Side-chain substitutions in a minibinder against a NifU N-terminal domain protein

The surface covered by the binder lay across two parts of the target, a NIF system FeS cluster assembly NifU N-terminal domain-containing protein. One comprised the start of the chain and the adjoining helix. The other ran from a strand through a cysteine-bearing loop into another helix, with a lysine from further along the chain nearby.

Target sequence: MYSPEVLDHFQAPRNVGEIADADAIGEVGNPISGNNIKLYLKIDDERITDARFRTFGCAASIAASSKLTEIIIGQTLEDAQQIQNDTVAEALGGLPPTKMHCSAMAADGVHTAVENYRKRQGLS

Starting sequence of the 65-residue minibinder: PSEEEDELKEYLIDIGAKIRTKYQDDKSKNAKKILRKVKDTVEALIKNDFDKAGKIFKEILKLMQ

This is the structural model for those sequences.
């Protein structure tokens, strides 16, 4: 059964939406299967100052994305890249075993966003 | 509370989540009704009120036609 933290983040997700002038975007998953996260970051001086997300998926995907944004706002890019596949799941009080991939997808979303940011900086 | 009942509740909540994401950007009156009923269905499921959840879910399906 979903934890109270999962249900709270599912019922009242934090930081839902897009950022029109985002400094970084990370998109992970397959929107046809309904499991997708698109993460938008504002970044200043190597620190995440705002994070928003869109997701298509189950309650665990929504809750993991919501919790991820709370974790990463205020972190440096270096710290955000240290987020592990189970970091979000643990912060939510656990996920059912069949849903652990939702926590991994959230971690992959921020890793992808940071990688894209660094690539864009290098192309300038 | 059985593990099978908990798995059914998770499954039904996830169906609600998928419907919500399908209609989340649809501003029509019909979509707003669907989204409200999804919220009510999930709240009923959390409280283990499967009869109420089932009735509301049937209403959602009619609206989705």
């Amino acid at each position: 059964m979903y934890s109270p933290e999962v249900l709270d983040h599912f019922q009242a997700p934090r930081n839902v939406g897009e950022i029109a002038d985002a400094d970084a975007i990370g998109e992970v998953g397959n929107p046809i299967s309904g499991n997708n996260i698109k993460l938008y970051l504002k970044i200043d001086d190597e620190r995440i100052t705002d994070a928003r997300f869109r997701t298509f998926g189950c309650a665990a995907s929504i809750a993991a994305s919501s919790k991820l944004t709370e974790i990463i706002i205020g972190q440096t890019l270096e710290d955000a890249q240290q987020i592990q596949n189970d970091t979000v799941a643990e912060a939510l009080g656990g996920l059912p075993p069949t849903k652990m991939h939702c926590s991994a997808m959230a971690a992959d979303g921020v890793h992808t966003a940071v990688e894209n940011y660094r690539k864009r900086q290098g192309l300038s | 509370p059985s593990e099978e009942e908990d798995e059914l509740k998770e499954y039904l909540i996830d169906i609600g989540a998928k419907i919500r994401t399908k209609y989340q950007d649809d501003k029509s009156k019909n979509a707003k009704k669907i989204l409200r009923k999804v919220k009510d269905t999930v709240e009923a499921l959390i409280k283990n009120d499967f009869d109420k959840a089932g009735k509301i879910f049937k209403e959602i399906l009619k609206l989705m036609q």

The binder's first helix stretched from target M1 and Y2, past F10, to the segment from F56 to I62. The following binder loop reached target R54, and the second helix rested on target L7, F10 and Q11. All structures and binding effects described here came from computation rather than measurement. Each trial altered the best design so far, called the baseline, and was compared with it.

Trial 1. K to D at position 27 was predicted to leave the stability of the complex about the same. Neither side chain made a lasting contact with the target from this binder loop, which probably explained why reversing the charge mattered so little. The starting design remained the baseline.

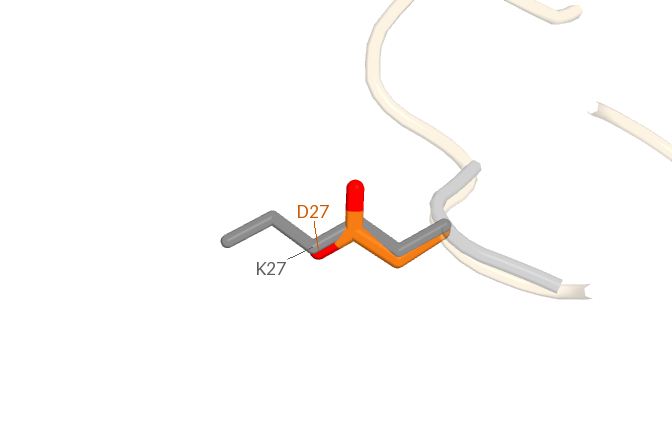
K to D at position 27, with no target residue near enough to draw; close-ups show the old side chain in gray, the new one in orange and target residues in blue. Here and below, any dashes link polar atoms that lie close in one sampled model; the discussion ignores those that don't recur across predictions.

Trial 2. D to S at position 6, R to K at position 20 and V to M at position 42 were together predicted to destabilize the complex. In the first helix, S6 only grazed target M1, and K20 kept the hydrogen bond to the target F10 backbone without arginine's packing. In the second, M42 touched target F10 but no longer Q11. Binder T21 gained contact with target T55. The loss could not be assigned to any one substitution, and none was kept.

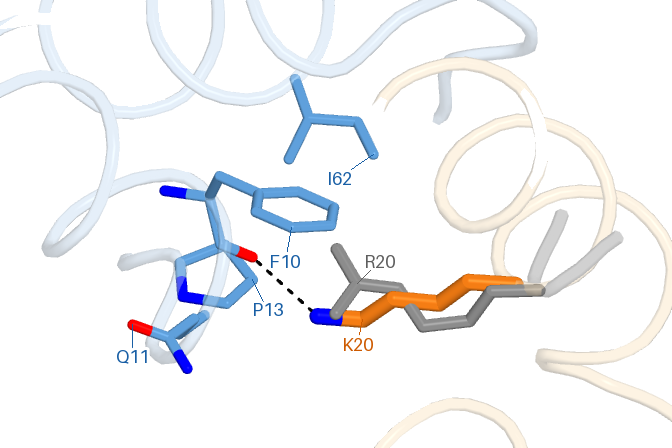
R to K at position 20, with target F10, Q11, P13 and I62.

Trial 3. D to Y at position 14 was predicted to destabilize the complex severely. From the first helix, the aspartate had hydrogen-bonded to target Y2 and the A59 backbone, packed against Y2 and C58, and formed a salt bridge with K99. The variant could not be placed reliably on the target and was dropped. A bulky, neutral ring presumably could not replace a compact carboxylate among these partners.

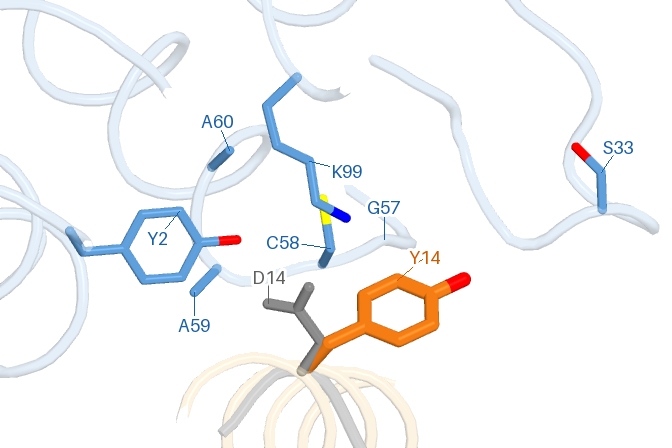
D to Y at position 14, laid onto the earlier design's pose, with target Y2, C58, A59 and K99 among the residues drawn.

Trial 4. Predicted destabilization followed from I to Y at position 46, in the second helix. Isoleucine had rested against target L7 and Q11. Tyrosine kept L7, left Q11, reached M1 and hydrogen-bonded to the Y2 backbone. Meanwhile, binder V42 lost target F10, and binder R20 shifted its hydrogen bond from the F10 backbone to that of Q11. The larger ring may have won its contacts at its neighbours' expense. Isoleucine was retained.

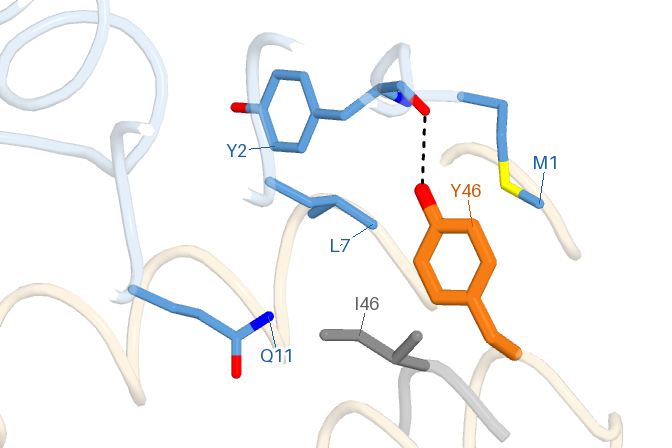
I to Y at position 46, with target M1, Y2, L7 and Q11.

Trial 5. A to Y at position 17, R to L at position 20 and D to E at position 25 were predicted to destabilize the complex greatly. Binder A17 had nestled against target F10, C58 and A59, R20 had bonded to the F10 backbone, and D25 had paired with target R54. No dependable binding arrangement emerged. Crowding by tyrosine, leucine's lack of a side-chain hydrogen bond donor and a displaced salt bridge were all possible causes. The baseline stood.

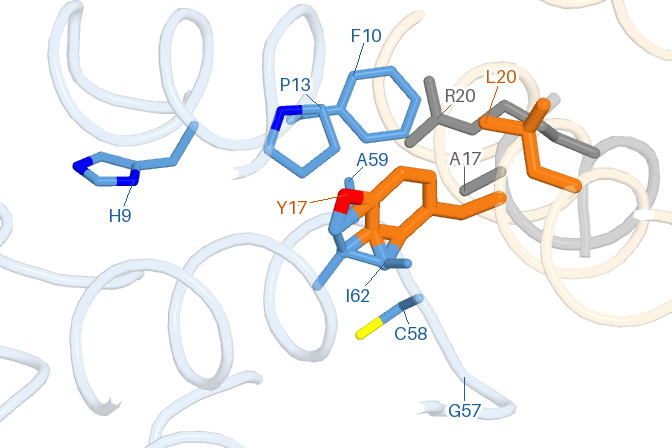
A to Y at position 17 and R to L at position 20, with target residues including F10, C58, A59 and I62.

Trial 6. Combining E to N at position 10, A to R at position 17 and K to N at position 18 gave a large predicted destabilization. Along the first helix, E10 had engaged target M1 and Y2, A17 target F10, C58 and A59, and K18 target G57. The variant's placement was uncertain, and it was set aside. As in trial 5, a large residue had replaced alanine, which suggested limited room there, although neither trial isolated that effect.

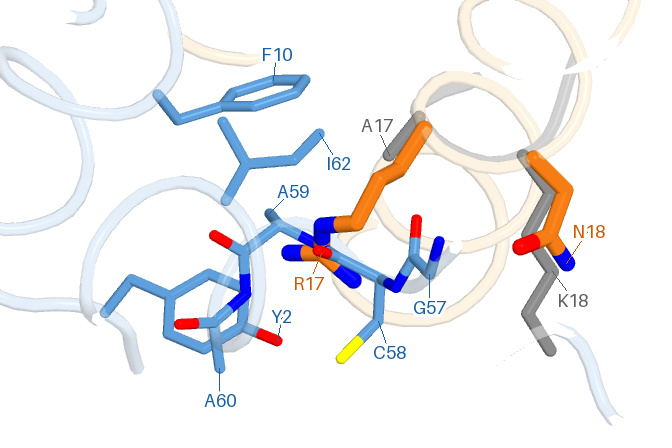
A to R at position 17 and K to N at position 18, laid onto the earlier design's pose near target F10, G57, C58 and A59.

Trial 7. On its own, R to K at position 20 was predicted to stabilize the complex. Lysine still lay against target F10 but lacked arginine's hydrogen bond to its backbone, while binder T21 gained contact with target T55. The slimmer side chain may have let this end of the helix settle more comfortably. K20 entered the baseline, and the loss in trial 2 now seemed to involve the substitutions that had accompanied it.

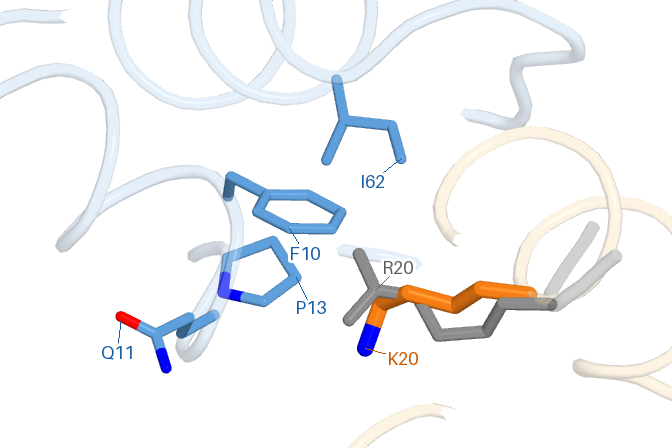
R to K at position 20, beside target F10, Q11, P13 and I62.

Trial 8. A to G at position 17 was predicted to destabilize the complex. Alanine's packing against target F10, C58 and A59 gave way to glancing contacts. Binder K18 also lost target F56, although K20 gained a hydrogen bond to the target Q11 backbone. Removing the methyl group plausibly loosened the local fit in this baseline, and glycine also tends to weaken helices. The substitution was not adopted.

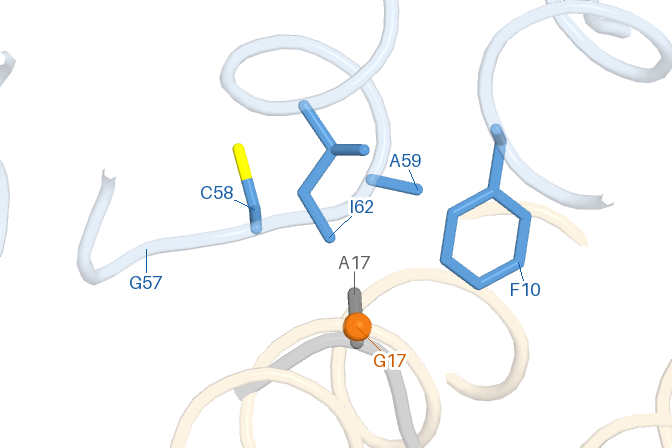
A to G at position 17, with target F10, G57, C58, A59 and I62.

Trial 9. With E to Y at position 10, the complex was predicted to be strongly destabilized. The baseline glutamate lay against target Y2, whereas tyrosine touched M1, Y2 and P96 and hydrogen-bonded to the M1 backbone. However, binder D6 lost its packing against target M1, as did D14 against target Y2. The ring appeared to disturb contacts worth more than those it added, and E10 stayed.

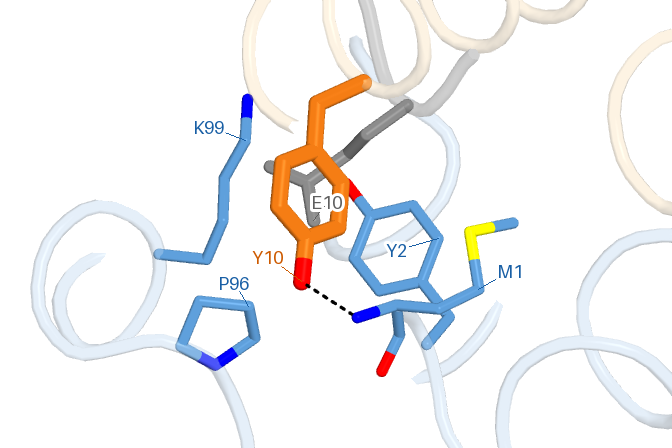
E to Y at position 10, with target M1, Y2, P96 and K99.

Trial 10. D to F at position 6 was predicted to destabilize the complex sharply. Both residues leaned on target M1, so the contacts did not explain the result. Aspartate near the beginning of a helix can interact favorably with the helix dipole, but its importance here was conjecture. The baseline kept D6.

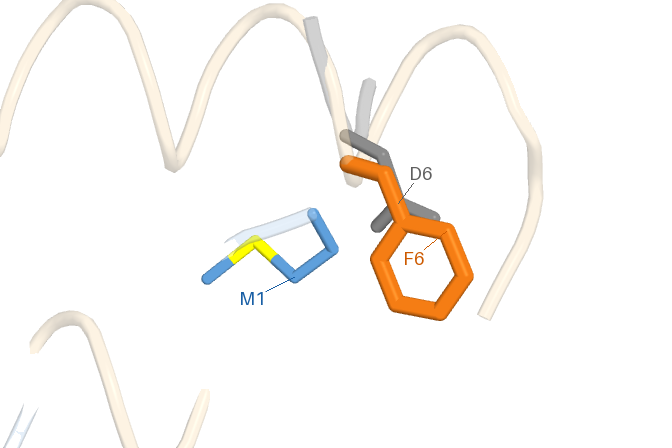
D to F at position 6, with target M1.

Trial 11. Y to F at position 23 made no appreciable difference to predicted stability. Neither ring, late in the first helix, engaged the target consistently, so the hydroxyl group seemed to contribute little to recognition. The baseline was unchanged.

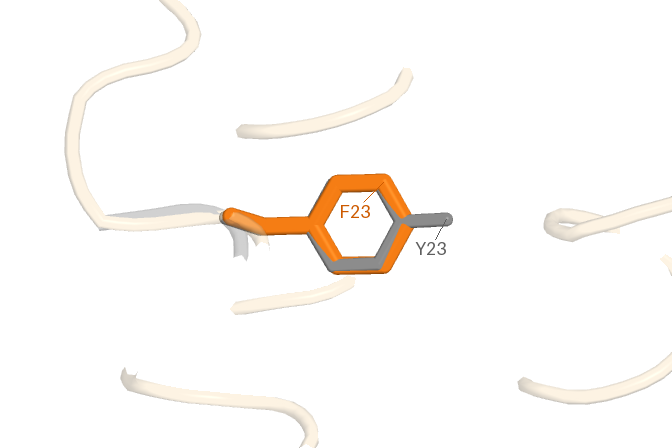
Y to F at position 23, with no target residue close enough to be shown.

Trial 12. K to N at position 9 was expected to destabilize the complex. Lysine and asparagine both met target M1 from the first helix, leaving no clear explanation at the interface. Asparagine's weaker tendency to form helices may have contributed. It was not carried forward.

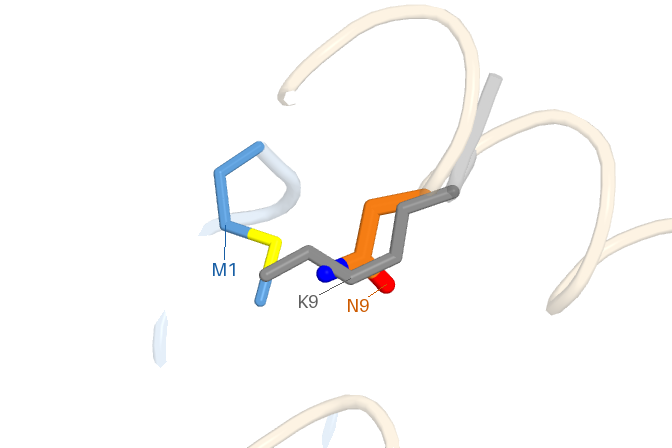
K to N at position 9, with target M1.

Trial 13. K to R at position 22 was predicted to be essentially neutral. Each side chain merely brushed target F56 from the first helix. Exchanging one long, positive residue for another at the rim apparently altered little, and lysine stayed.

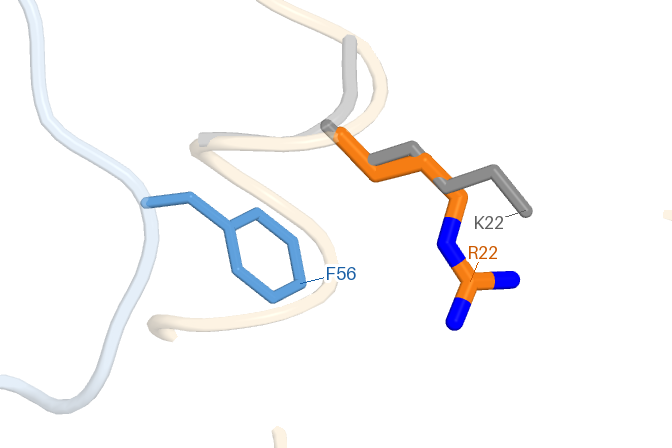
K to R at position 22, with target F56.

Trial 14. K to F at position 18 was predicted to stabilize the complex. In the baseline, lysine lay along target F56 and G57, with a hydrogen bond between its backbone and that of G57. Phenylalanine lacked that bond in this model but extended the packing to C58. A flat, nonpolar ring probably covered this uncharged stretch better than a flexible, charged chain. F18 joined K20 in the baseline.

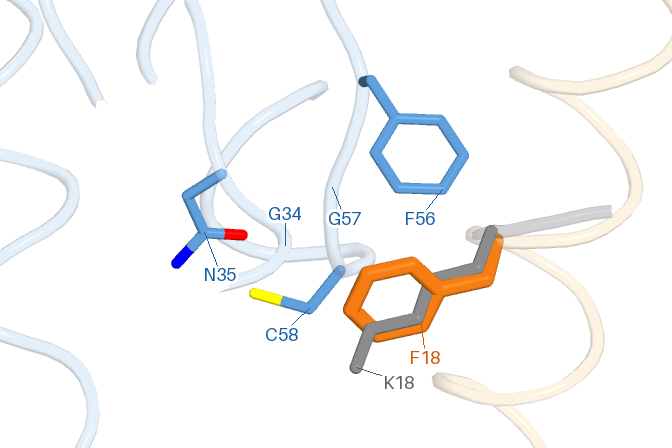
K to F at position 18, with target G34, N35, F56, G57 and C58.

Trial 15. K to A at position 9, A to G at position 17 and E to D at position 43 were jointly predicted to stabilize the complex. A9 and G17 made only faint contact where their predecessors had packed. In the second helix, D43 hydrogen-bonded to target Q11, which glutamate had scarcely touched. Binder F18 gained the backbone hydrogen bond with target G57, and K20 packed against target F10 and bonded to the Q11 backbone.

All three substitutions entered the baseline, though none could be credited separately. Because glycine alone had been unfavorable in trial 8, either its cost was outweighed here or it behaved differently in a binder that now carried F18, A9 and D43.

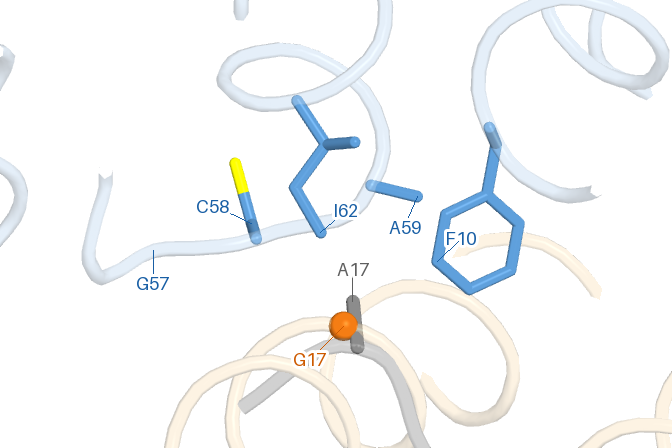
A to G at position 17, beside target F10, G57, C58, A59 and I62.

Trial 16. Predicted stability hardly moved with Q to W at position 24. From the end of the first helix, glutamine had skimmed target V16, R54 and T55, whereas tryptophan settled against P13, V16, F53 and I62. The contacts did not reveal why this extra packing brought no benefit. Q24 was retained.

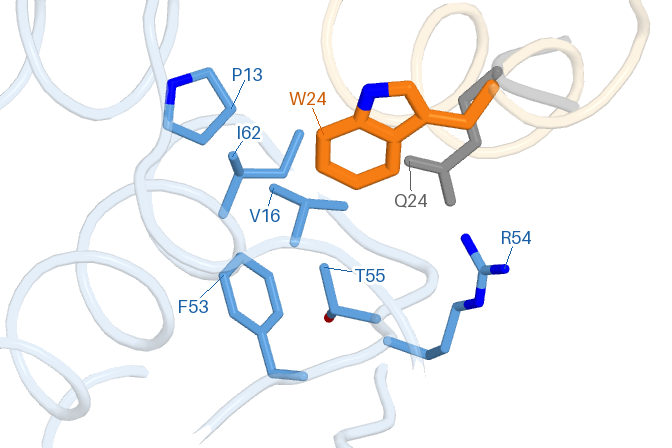
Q to W at position 24, with target P13, V16, F53, R54, T55 and I62.

Trial 17. A to L at position 9 was predicted to destabilize the complex. Leucine restored packing against target M1, which alanine only grazed, so lost contact was no explanation. Taken with trial 12, this suggested that reaching M1 from this position was not enough to make a residue favorable. Alanine stayed.

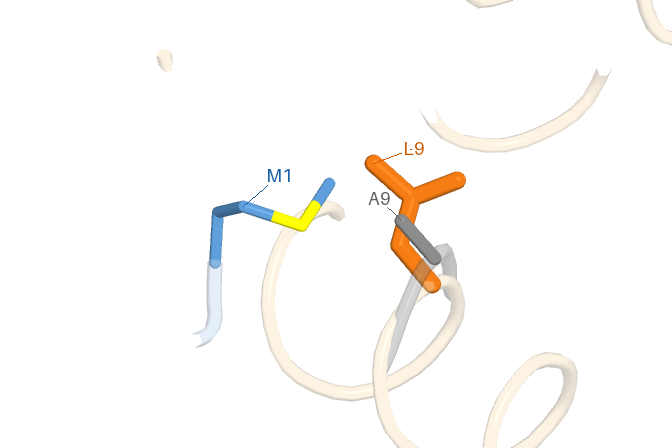
A to L at position 9, with target M1.

Trial 18. D to W at position 14 produced a large predicted destabilization. Tryptophan lay against target C58 and K99 but gave up the salt bridge and the hydrogen bonds to Y2 and the A59 backbone. Binder I13 gained target L7, while D6 lost target M1. As with tyrosine in trial 3, aromatic bulk seemed a poor replacement for a small, charged hydrogen bond acceptor. D14 was kept.

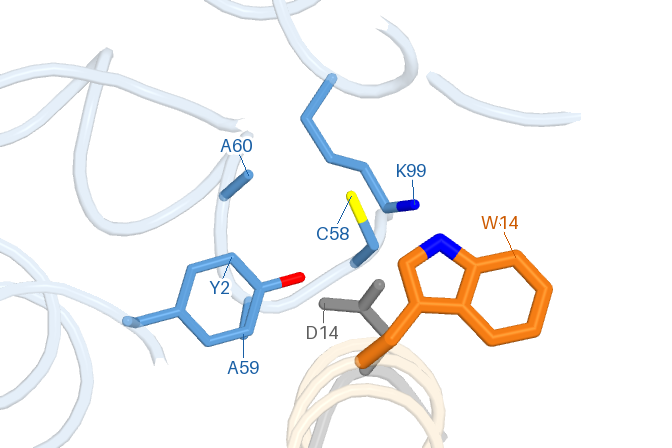
D to W at position 14, with target Y2, C58, A59, A60 and K99.

The best design overall was the baseline from trial 15, which differed from the start in carrying A9, G17, F18, K20 and D43. Its complex was predicted to be far more stable than the starting one, and its interface was modelled with confidence.

Final sequence: PSEEEDELAEYLIDIGGFIKTKYQDDKSKNAKKILRKVKDTVDALIKNDFDKAGKIFKEILKLMQ

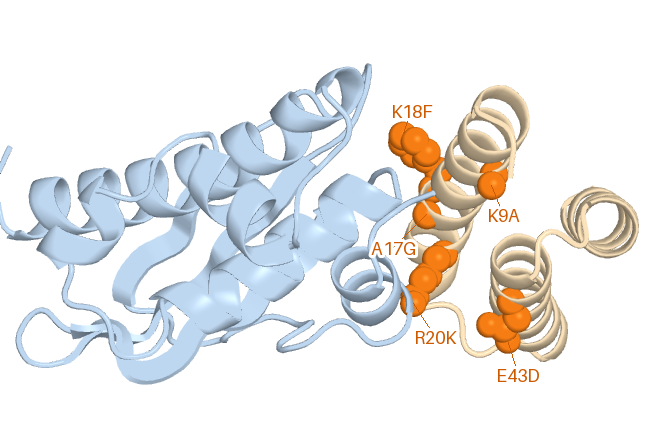
The whole final complex, with the target in pale blue, the binder in pale orange and the side chains that differ from the start as orange spheres.

The predictions favored a first helix with acidic residues at positions 6, 10 and 14. Binder D6 and E10 met the start of the target chain, while D14 linked target Y2, the A59 backbone and K99. Aromatic replacements at all three were very costly. An aromatic ring was instead favored at position 18, over target F56, G57 and C58, and lysine was preferred to arginine at position 20, beside target F10. Position 17 appeared to need a small residue, with glycine succeeding only in combination. Alanine at position 9 and aspartate at position 43, facing target Q11, belonged to that same combination.

Binder I13, V42 and I46 supplied nonpolar packing around target Y2, L7 and F10, while T21 covered target T55, F56 and I62, and D25 paired with target R54. Of these, only position 46 was varied alone, and it favored isoleucine over tyrosine. The substitutions tried at positions 22, 23, 24 and 27 offered no clear gain. The predictions argued against asparagine or leucine at position 9, against bulk that added contacts while disturbing its neighbours, and above all against giving up the polar network around binder D14.